# Reading a Charged and Greasy Surface: Point Mutations in a Nanobody Against a Plasmid Stabilization Protein

The target is a plasmid stabilization protein from Hyphomicrobiales, and the binder is a nanobody. The site poses a mixed chemical problem. A phenylalanine offers a greasy, aromatic surface, but arginines stand close around it and a glutamate sits nearby, so a binder must cover hydrophobic surface without leaving charges badly matched. Beside this patch runs a strand whose backbone can also form hydrogen bonds.

All structures and outcomes here are computed, not measured: they are what a structure prediction model expects, and real binding may differ.

Target sequence: MRVELAAKAESDLRDIALFIAADNPARAMSFYEELETACLELARFPERFQVIHSSDGAEIRRRVYGKYVILYRFFKIRIVVLRVVRGSINLDALFDGSDSEI

Starting nanobody sequence: QVQLVESGGGLVQAGGSLRLSCAASGSTVSTNDVGWYRQAPGKQRELVAAIYSDGDTYYADSVKGRFTISRDNAKNTVYLQMNSLKPGDTAVYYCNLAEVSSRNAERYWGQGTQVTVSS

Backbone model:
């Protein structure tokens, strides 16, 4: 069971850290590490988190972490973290008919 | 070499109880995560319950209030107490141990034990 972060998810983490750093640089770094850890912990029974989207046989699940949502795909022995976004984001708009490009 | 041996399956009438056991060797249940999965014929395997190394638990909605996962660290064994059994609980039950590191989890499976609930 292996966790990978997609390029967009890595960018999301950096953007979140930059957003926090405007007011609190030390908290930006510590929260970046918390979110990264929460992503890597998906290796611990990833099926426990809710399926929120299904397209072409691919299932996307979400983990809530504070004000943020970790979106990931689990298939066989691989977990790919697709996005890390604020929970207020309209998730339906992220899934416009293609789950491979989110 | 990590090995998991499930036991305690069998035939039981609806409303009955069973306790499944998962005895581990080559790894420890107290420092790792252990889960129970089930698979009914023609269905996808589903996570039923898990106990984490810190003692937190997870239950699928379909079994909450009826099933209890626990461990005995001295016996290196994880249990699934299944009460108020229903025909829909009929499946092969599999134990899974996850040895987690950083971004990886090495996962080990038992052979499975059949649970059959008759009405």
């Amino acid at each position: 069971m292996r966790v990978e972060l997609a390029a967009k998810a890595e960018s999301d983490l950096r953007d979140i850290a930059l957003f926090i750093a405007a007011d609190n640089p030390a908290r930006a770094m510590s929260f970046y590490e918390e979110l990264e850890t929460a992503c890597l912990e998906l290796a611990r029974f990833p099926e426990r988190f809710q399926v929120i989207h299904s397209s072409d046989g691919a299932e996307i699940r979400r983990r809530v972490y504070g004000k943020y949502v970790i979106l990931y795909r689990f298939f066989k022995i691989r977990i790919v973290v697709l996005r890390v976004v604020r929970g207020s984001i309209n998730l339906d708009a992220l899934f416009d008919g293609s789950d491979s490009e989110i | 070499q990590v090995q998991l041996v499930e036991s305690g399956g069998g035939l039981v009438q609806a409303g009955g109880s069973l306790r499944l056991s998962c005895a581990a060797s080559g790894s420890t249940v107290s420092t790792n995560d252990v889960g129970w999965y089930r698979q009914a014929p023609g269905k996808q395997r589903e996570l039923v319950a898990a106990i984490y190394s810190d003692g937190d638990t997870y239950y699928a909605d379909s079994v909450k209030g009826r099933f209890t996962i626990s461990r005995d660290n001295a016996k290196n064994t994880v249990y699934l107490q299944m009460n108020s059994l229903k025909p829909g609980d009929t499946a092969v039950y599999y134990c899974n141990l996850a040895e987690v590191s950083s971004r990886n989890a090495e996962r080990y499976w038992g052979q499975g034990t059949q649970v059959t609930v008759s009405s």

Residues are numbered sequentially along each chain, so the nanobody numbers do not follow an antibody numbering scheme.

In the starting model, the nanobody's Asp33, Tyr37, Leu47, Ala50 and Tyr52 gather around target Phe45. Asp33 also pairs with target Arg44, and Tyr52 and Tyr58 lie against target Arg48. From CDR3, Arg103 and Ala105 form backbone hydrogen bonds with target Val3 and Met1. This design is the first incumbent, the reference against which each variant is judged until another replaces it.

## D33G

Asp33 lies in CDR1. Its side chain forms a salt bridge with target Arg44 and touches Phe45. The mutation to glycine removes the side chain altogether, and with it the negative charge.

The variant is predicted to bind far more weakly, and the incumbent stays. The model gives no trustworthy placement of the complex, so new contacts cannot be read. The likely reason is the loss of the carboxylate, which leaves Arg44 without its partner.

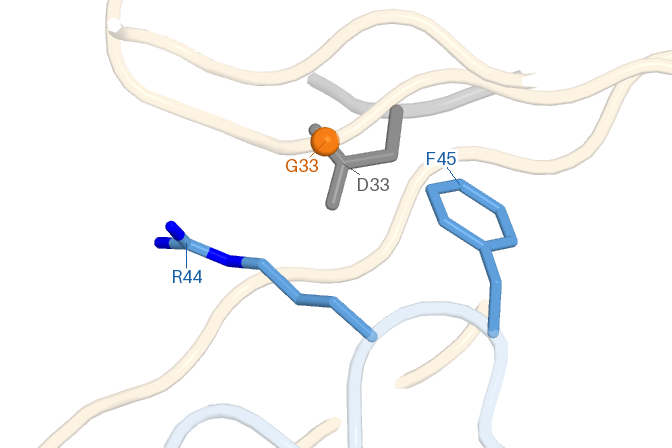
Close-up of D33G, with the old side chain in gray, the new one in orange and target residues Arg44 and Phe45 in blue. Dashes in these pictures mark polar contacts in a single prediction; the description keeps to bonds found in a majority of the models.

## Y58K

Tyr58, in CDR2, rests its aromatic ring against target Arg48. Lysine replaces that ring with a flexible chain ending in a positive charge.

Predicted affinity is much lower, and the starting design remains the incumbent. Again the complex is not placed with confidence. A plausible reading is that lysine brings a like charge towards Arg48 while giving up the flat aromatic surface that an arginine can stack against.

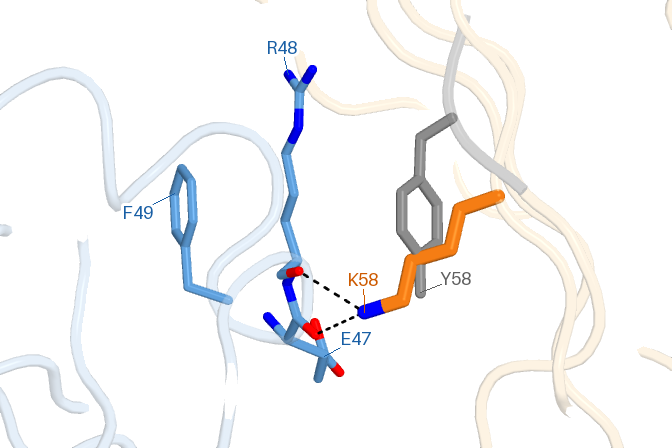
Close-up of Y58K, with target residues Glu47, Arg48 and Phe49 drawn.

## S53K

Ser53 is also in CDR2, where it makes a hydrogen bond to target Arg44. The mutation to lysine puts a long, positively charged side chain in place of a small polar one, facing a residue of the same charge.

The variant is predicted to bind about as well as the incumbent, which is kept. The hydrogen bond disappears, and Lys53 makes only marginal contact with Arg44. Lysine is long and flexible, so it can probably turn away from the arginine, which would explain why the like charge costs so little here.

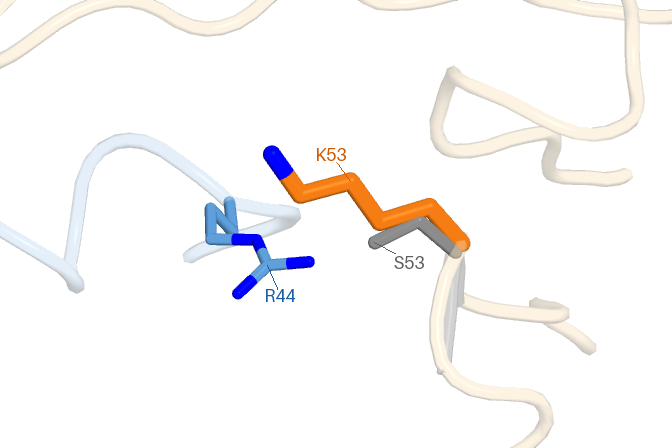
Close-up of S53K, with target residue Arg44 drawn.

## R107T

Arg107 lies towards the end of CDR3 and packs against target Met1 and Phe45. Threonine is much shorter and carries no charge.

This is a far poorer predicted binder, and the incumbent is unchanged. No reliable pose emerges from which to read replacement contacts. Threonine is probably too short to cover the surface that the long arginine side chain covers.

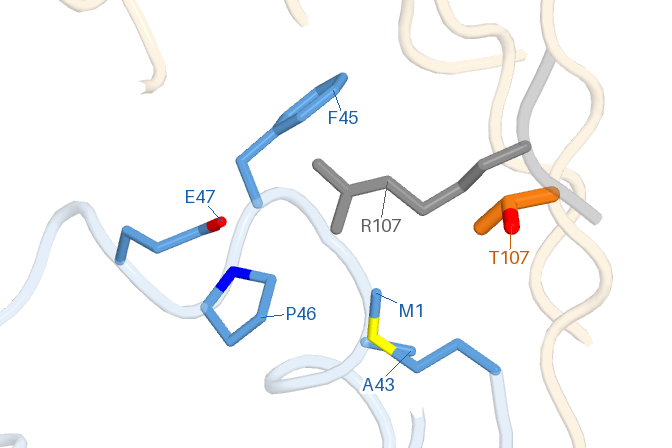
Close-up of R107T, with target residues Met1, Ala43, Phe45, Pro46 and Glu47 drawn.

## D33E

This mutation returns to Asp33, still paired with Arg44 and touching Phe45 in the incumbent. Glutamate keeps the negative charge but is one methylene group longer. The variant therefore asks whether charge alone is enough at this position.

In silico, it underperforms the incumbent by a large margin and is not carried forward. The model cannot place the complex confidently. Since the charge is retained, its loss cannot be the explanation; the extra length probably fits poorly in the space that aspartate occupies.

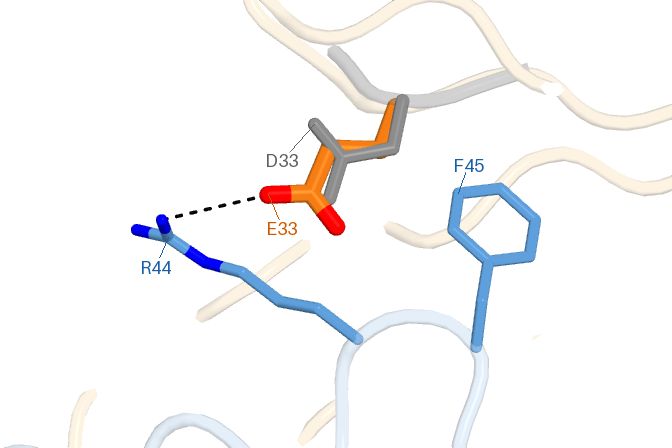
Close-up of D33E, with target residues Arg44 and Phe45 drawn.

## V100K

Val100, in CDR3, packs against target Arg44. Its small hydrophobic side chain gives way to lysine, which is longer and positively charged.

The mutation is predicted to weaken binding, though less drastically than the changes at Asp33, and the incumbent holds. The new contacts remain unknown because the predicted pose is uncertain. Lysine sets a polar, charged group against an arginine of the same sign, a likely source of the loss.

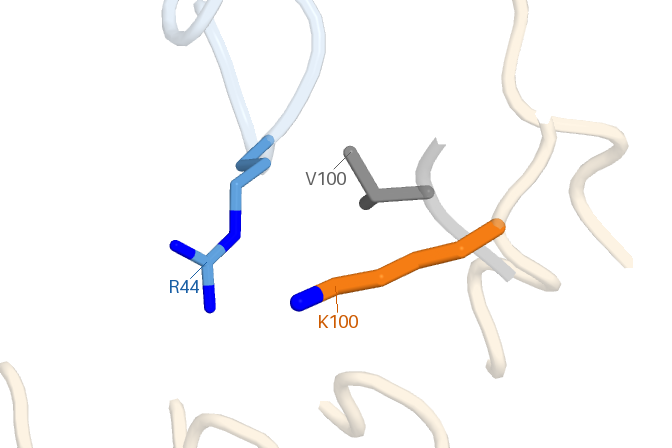
Close-up of V100K, with target residue Arg44 drawn.

## V100T

A gentler change at the same position is threonine, which is close to valine in size and shape but exchanges a methyl group for a hydroxyl. The residue it replaces is the same Val100, packed on Arg44.

This variant, too, is predicted to bind more weakly, and it is set aside. The interface is again not resolved with confidence. Like charge cannot explain this result, because threonine is neutral. What threonine and lysine share is greater polarity than valine, so a hydrophobic side chain seems to be preferred here.

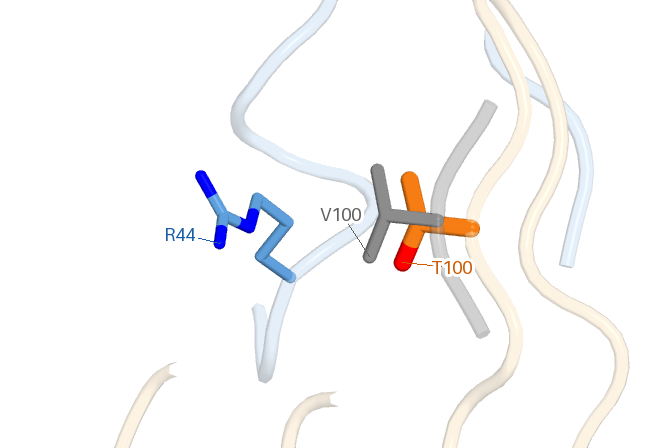
Close-up of V100T, with target residue Arg44 drawn.

## S102G

Ser102 sits near the middle of CDR3 and makes only slight contact with target Leu40. Glycine removes its small side chain and gives the loop backbone more freedom.

The variant outperforms the incumbent in silico and replaces it, so S102G is carried forward. Gly102 itself still only grazes Leu40; the changes appear at its neighbours. Arg103 now packs on target Arg2 and Val3, and Asn104 gains a hydrogen bond to Arg2, while Arg107 loses its contact with Phe45. The more flexible glycine may let the loop settle closer to the target strand.

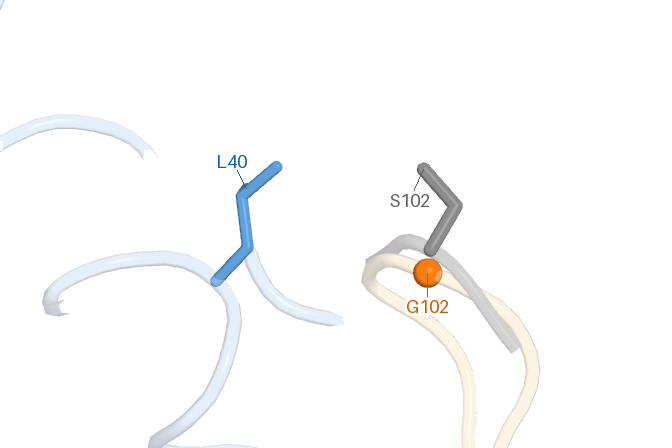
Close-up of S102G, with target residue Leu40 drawn.

## V34K

Val34 belongs to CDR1 and lies at the margin of the interface, with little more than a brush against target Phe45. The mutation substitutes a long, charged lysine for this compact hydrophobic residue.

Predicted affinity falls sharply, and the S102G design remains the incumbent. There is no dependable pose to show where the lysine goes. The likely problem is that both its charge and its bulk suit a site beside a phenylalanine badly. A residue with few contacts of its own can still be sensitive to replacement.

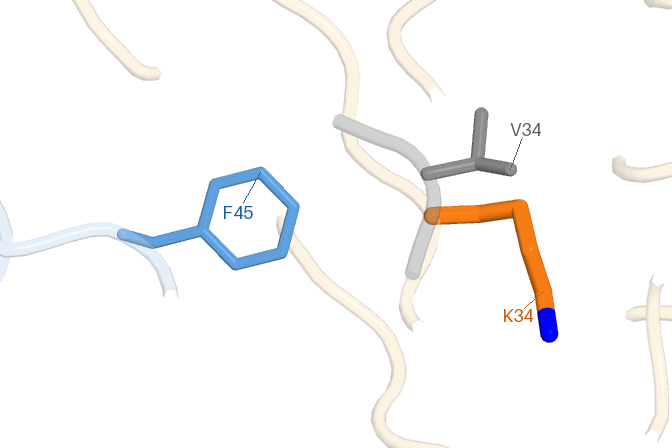
Close-up of V34K, with target residue Phe45 drawn.

## D33Y

In the new incumbent, Asp33 still forms its salt bridge with Arg44 and touches Phe45. Tyrosine offers a large aromatic ring that could, in principle, suit both residues, but it gives up the negative charge.

The variant is predicted to bind far more weakly, and the incumbent stands. Its pose is not confident either. Tyrosine loses the charge and adds bulk, and the glycine and glutamate variants suggest that each of these changes is harmful on its own. Aspartate appears to be favoured for its charge and its short length together.

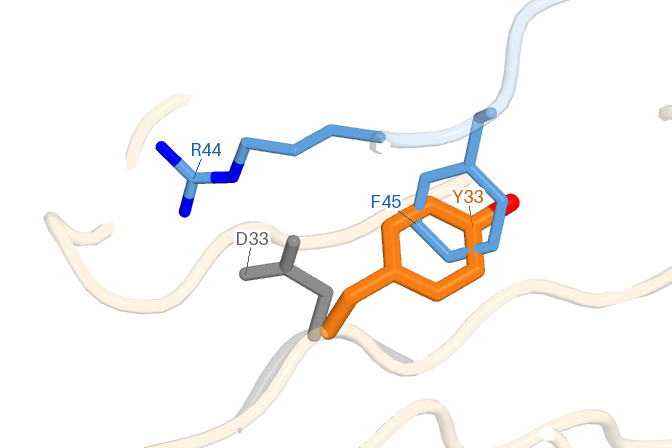
Close-up of D33Y, the variant laid onto the earlier design's pose, with target residues Arg44 and Phe45 drawn.

## Y58K in the S102G background

The lysine mutation at Tyr58 is now made in a different setting, with Gly102 in CDR3. Tyr58 still packs on target Arg48, so the question is whether the altered loop changes what this position tolerates.

It does not: this is again a far poorer predicted binder, and the incumbent is retained. As before, the model finds no convincing arrangement. The same inference holds, that a positive charge is a poor exchange for an aromatic ring beside an arginine.

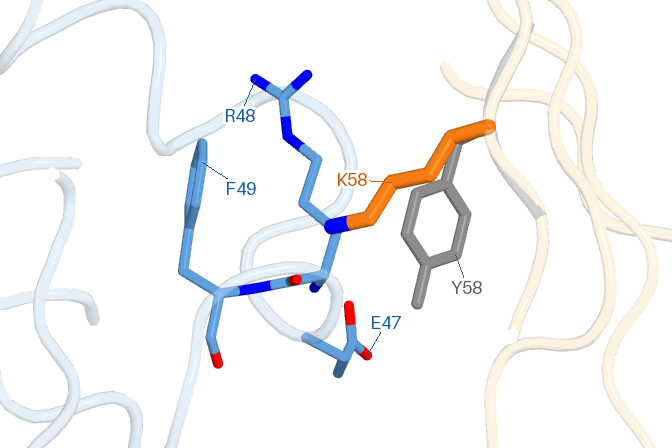
Close-up of Y58K, the variant laid onto the earlier design's pose, with target residues Glu47, Arg48 and Phe49 drawn.

## Y52F

Tyr52, in CDR2, packs on target Arg44, Phe45 and Arg48 and also forms a hydrogen bond to Arg48. Phenylalanine keeps the ring but lacks the hydroxyl group, so the mutation tests what that group contributes.

The mutation is predicted to strengthen binding, and the incumbent now carries S102G/Y52F. Phe52 keeps the packing on all three target residues and loses only the hydrogen bond. One explanation is that burying the hydroxyl costs more than its hydrogen bond returns, whereas a purely hydrophobic ring suits the surface around Phe45.

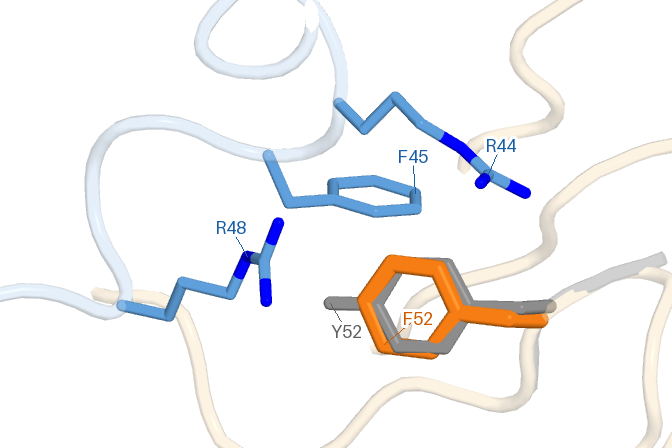
Close-up of Y52F, with target residues Arg44, Phe45 and Arg48 drawn.

## N104Y

Asn104, in CDR3, holds a hydrogen bond to target Arg2. Tyrosine is much larger and brings an aromatic ring to the same arginine.

Predicted affinity is essentially unchanged, so the incumbent is kept. Tyr104 packs against Arg2 in place of the hydrogen bond. The two kinds of contact seem to be worth about the same here.

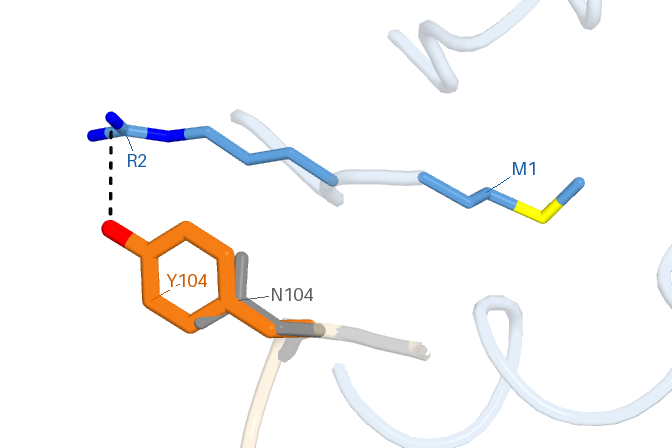
Close-up of N104Y, with target residues Met1 and Arg2 drawn.

## A50G

Ala50, in CDR2, packs its single methyl group on target Phe45. Glycine removes that methyl group, which both shrinks the contact and loosens the backbone.

The variant is a better predicted binder and becomes the incumbent, which now carries S102G/Y52F/A50G. Yet the contacts shrink: Gly50 barely reaches Phe45, Tyr37 no longer packs on Phe45, and Ala105 no longer packs on target Ala43. The listed contacts therefore do not explain the gain. Relief of slight crowding near Phe45 is possible, but nothing here demonstrates it.

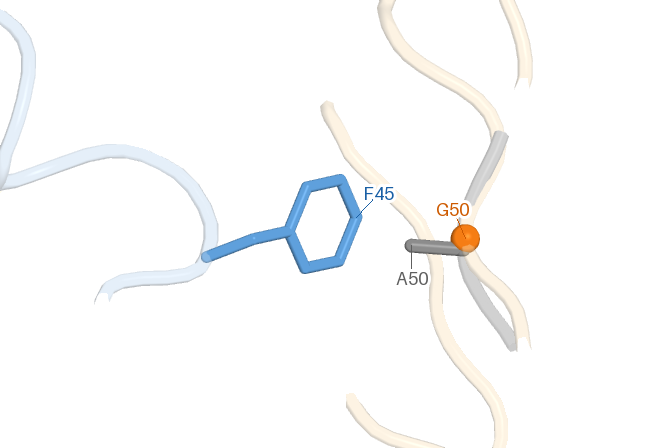
Close-up of A50G, with target residue Phe45 drawn.

## N104L

Asn104 still makes its hydrogen bond to Arg2 in this background. Leucine replaces the polar side chain with a hydrophobic one that cannot form such a bond.

The variant is predicted to match the incumbent, not surpass it, and is not adopted. Leu104 packs on Arg2, and the neighbouring Ala105 gains packing on target Met1. As with tyrosine, packing probably makes up for the lost hydrogen bond, so the position appears tolerant of quite different side chains.

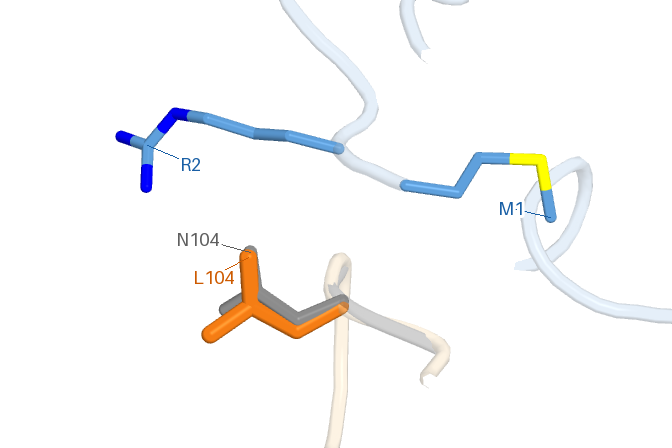
Close-up of N104L, with target residues Met1 and Arg2 drawn.

## R103S

Arg103, in CDR3, packs on target Arg2, Val3 and Leu40. Its side chain hydrogen-bonds to the backbone of Val3, and its own backbone forms another hydrogen bond with the backbone of that residue. Its positive charge also lies close to that of Arg2. Serine removes the awkward charge, but also most of the side chain.

The mutation is predicted to weaken binding, and the incumbent stays in place. Ser103 keeps the backbone-to-backbone hydrogen bond and the packing on Leu40, but loses the other contacts, and Asn104 loses its hydrogen bond to Arg2. The long arginine side chain seems to contribute more through its reach than it costs through like charge.

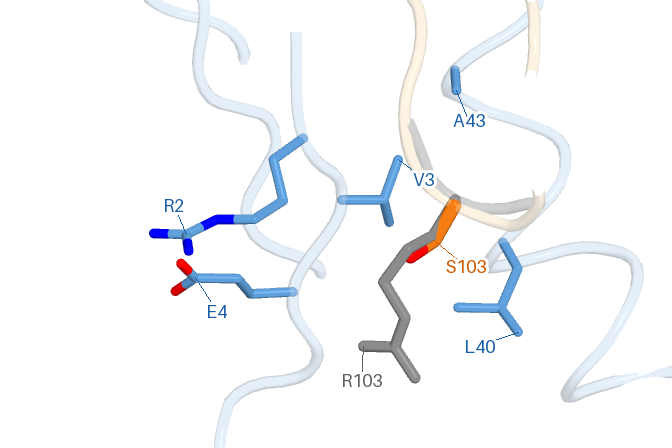
Close-up of R103S, with target residues Arg2, Val3, Glu4, Leu40 and Ala43 drawn.

## S53E

Ser53 keeps its hydrogen bond to target Arg44 in the incumbent. Glutamate is longer and negatively charged, the opposite of the lysine examined earlier at this position.

The variant is expected to bind about as well as the incumbent, which is therefore unchanged. Glu53 does form a salt bridge with Arg44, but with no predicted benefit. Perhaps the new pairing merely offsets the cost of stripping water from two charged groups.

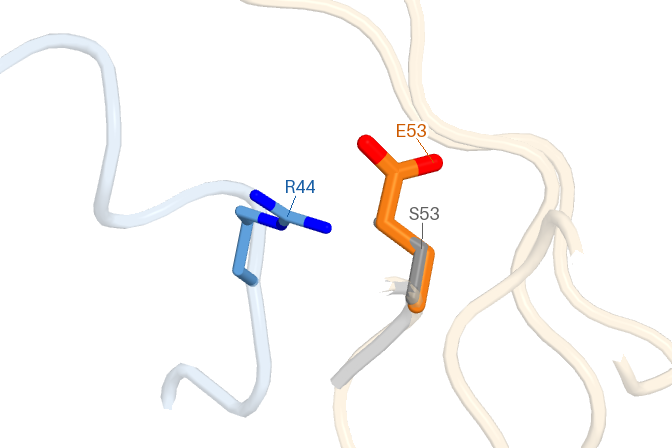
Close-up of S53E, with target residue Arg44 drawn.

## The final design

The best design overall is the S102G/Y52F/A50G variant, which is predicted to bind far more tightly than the starting nanobody.

Final nanobody sequence: QVQLVESGGGLVQAGGSLRLSCAASGSTVSTNDVGWYRQAPGKQRELVAGIFSDGDTYYADSVKGRFTISRDNAKNTVYLQMNSLKPGDTAVYYCNLAEVSGRNAERYWGQGTQVTVSS

Its interface is modelled with confidence. Asp33 keeps its salt bridge with target Arg44, Phe52 packs on Arg44, Phe45 and Arg48, and Tyr58 packs on Arg48 while hydrogen-bonding to its backbone. Arg103 and Ala105 hold the target strand, and Arg107 now pairs with Glu47 as well as packing on Met1.

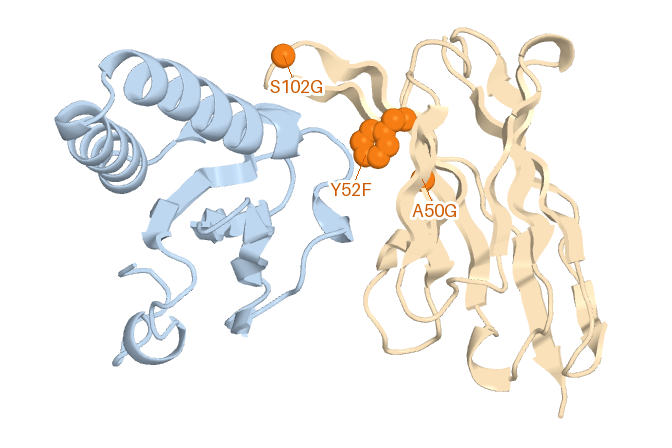
The whole final complex, with the target in pale blue, the binder in pale orange and the side chains that differ from the start as orange spheres.

## What this target wants from a binder

The predictions favor a short, negatively charged side chain at position 33, facing target Arg44. Aspartate serves there, while glycine, glutamate and tyrosine all fare far worse. Position 52 favors an aromatic ring over Phe45 and its flanking arginines, and phenylalanine is preferred to tyrosine. At position 58, tyrosine against Arg48 is strongly preferred to lysine, the only alternative examined.

In CDR3, position 100 favors a small hydrophobic residue over threonine or lysine. Long arginines are favored at 103, over serine, and at 107, over threonine. Glycine is favored at 102, probably for the loop's sake, and at 50, for reasons the contacts leave open. Positions 53 and 104 appear permissive: hydrogen bonds, salt bridges and packing can be exchanged there with little predicted effect.

The main thing to avoid is lysine near the phenylalanine and its arginines, at positions 34, 58 and 100, although position 53 tolerates it. A second caution is against judging a mutation by its contacts alone, since Y52F and A50G both lose contacts yet are predicted to improve binding. Tyr37, Leu47 and Ala105 also touch the target, but no variant tests them, so their importance remains an open question.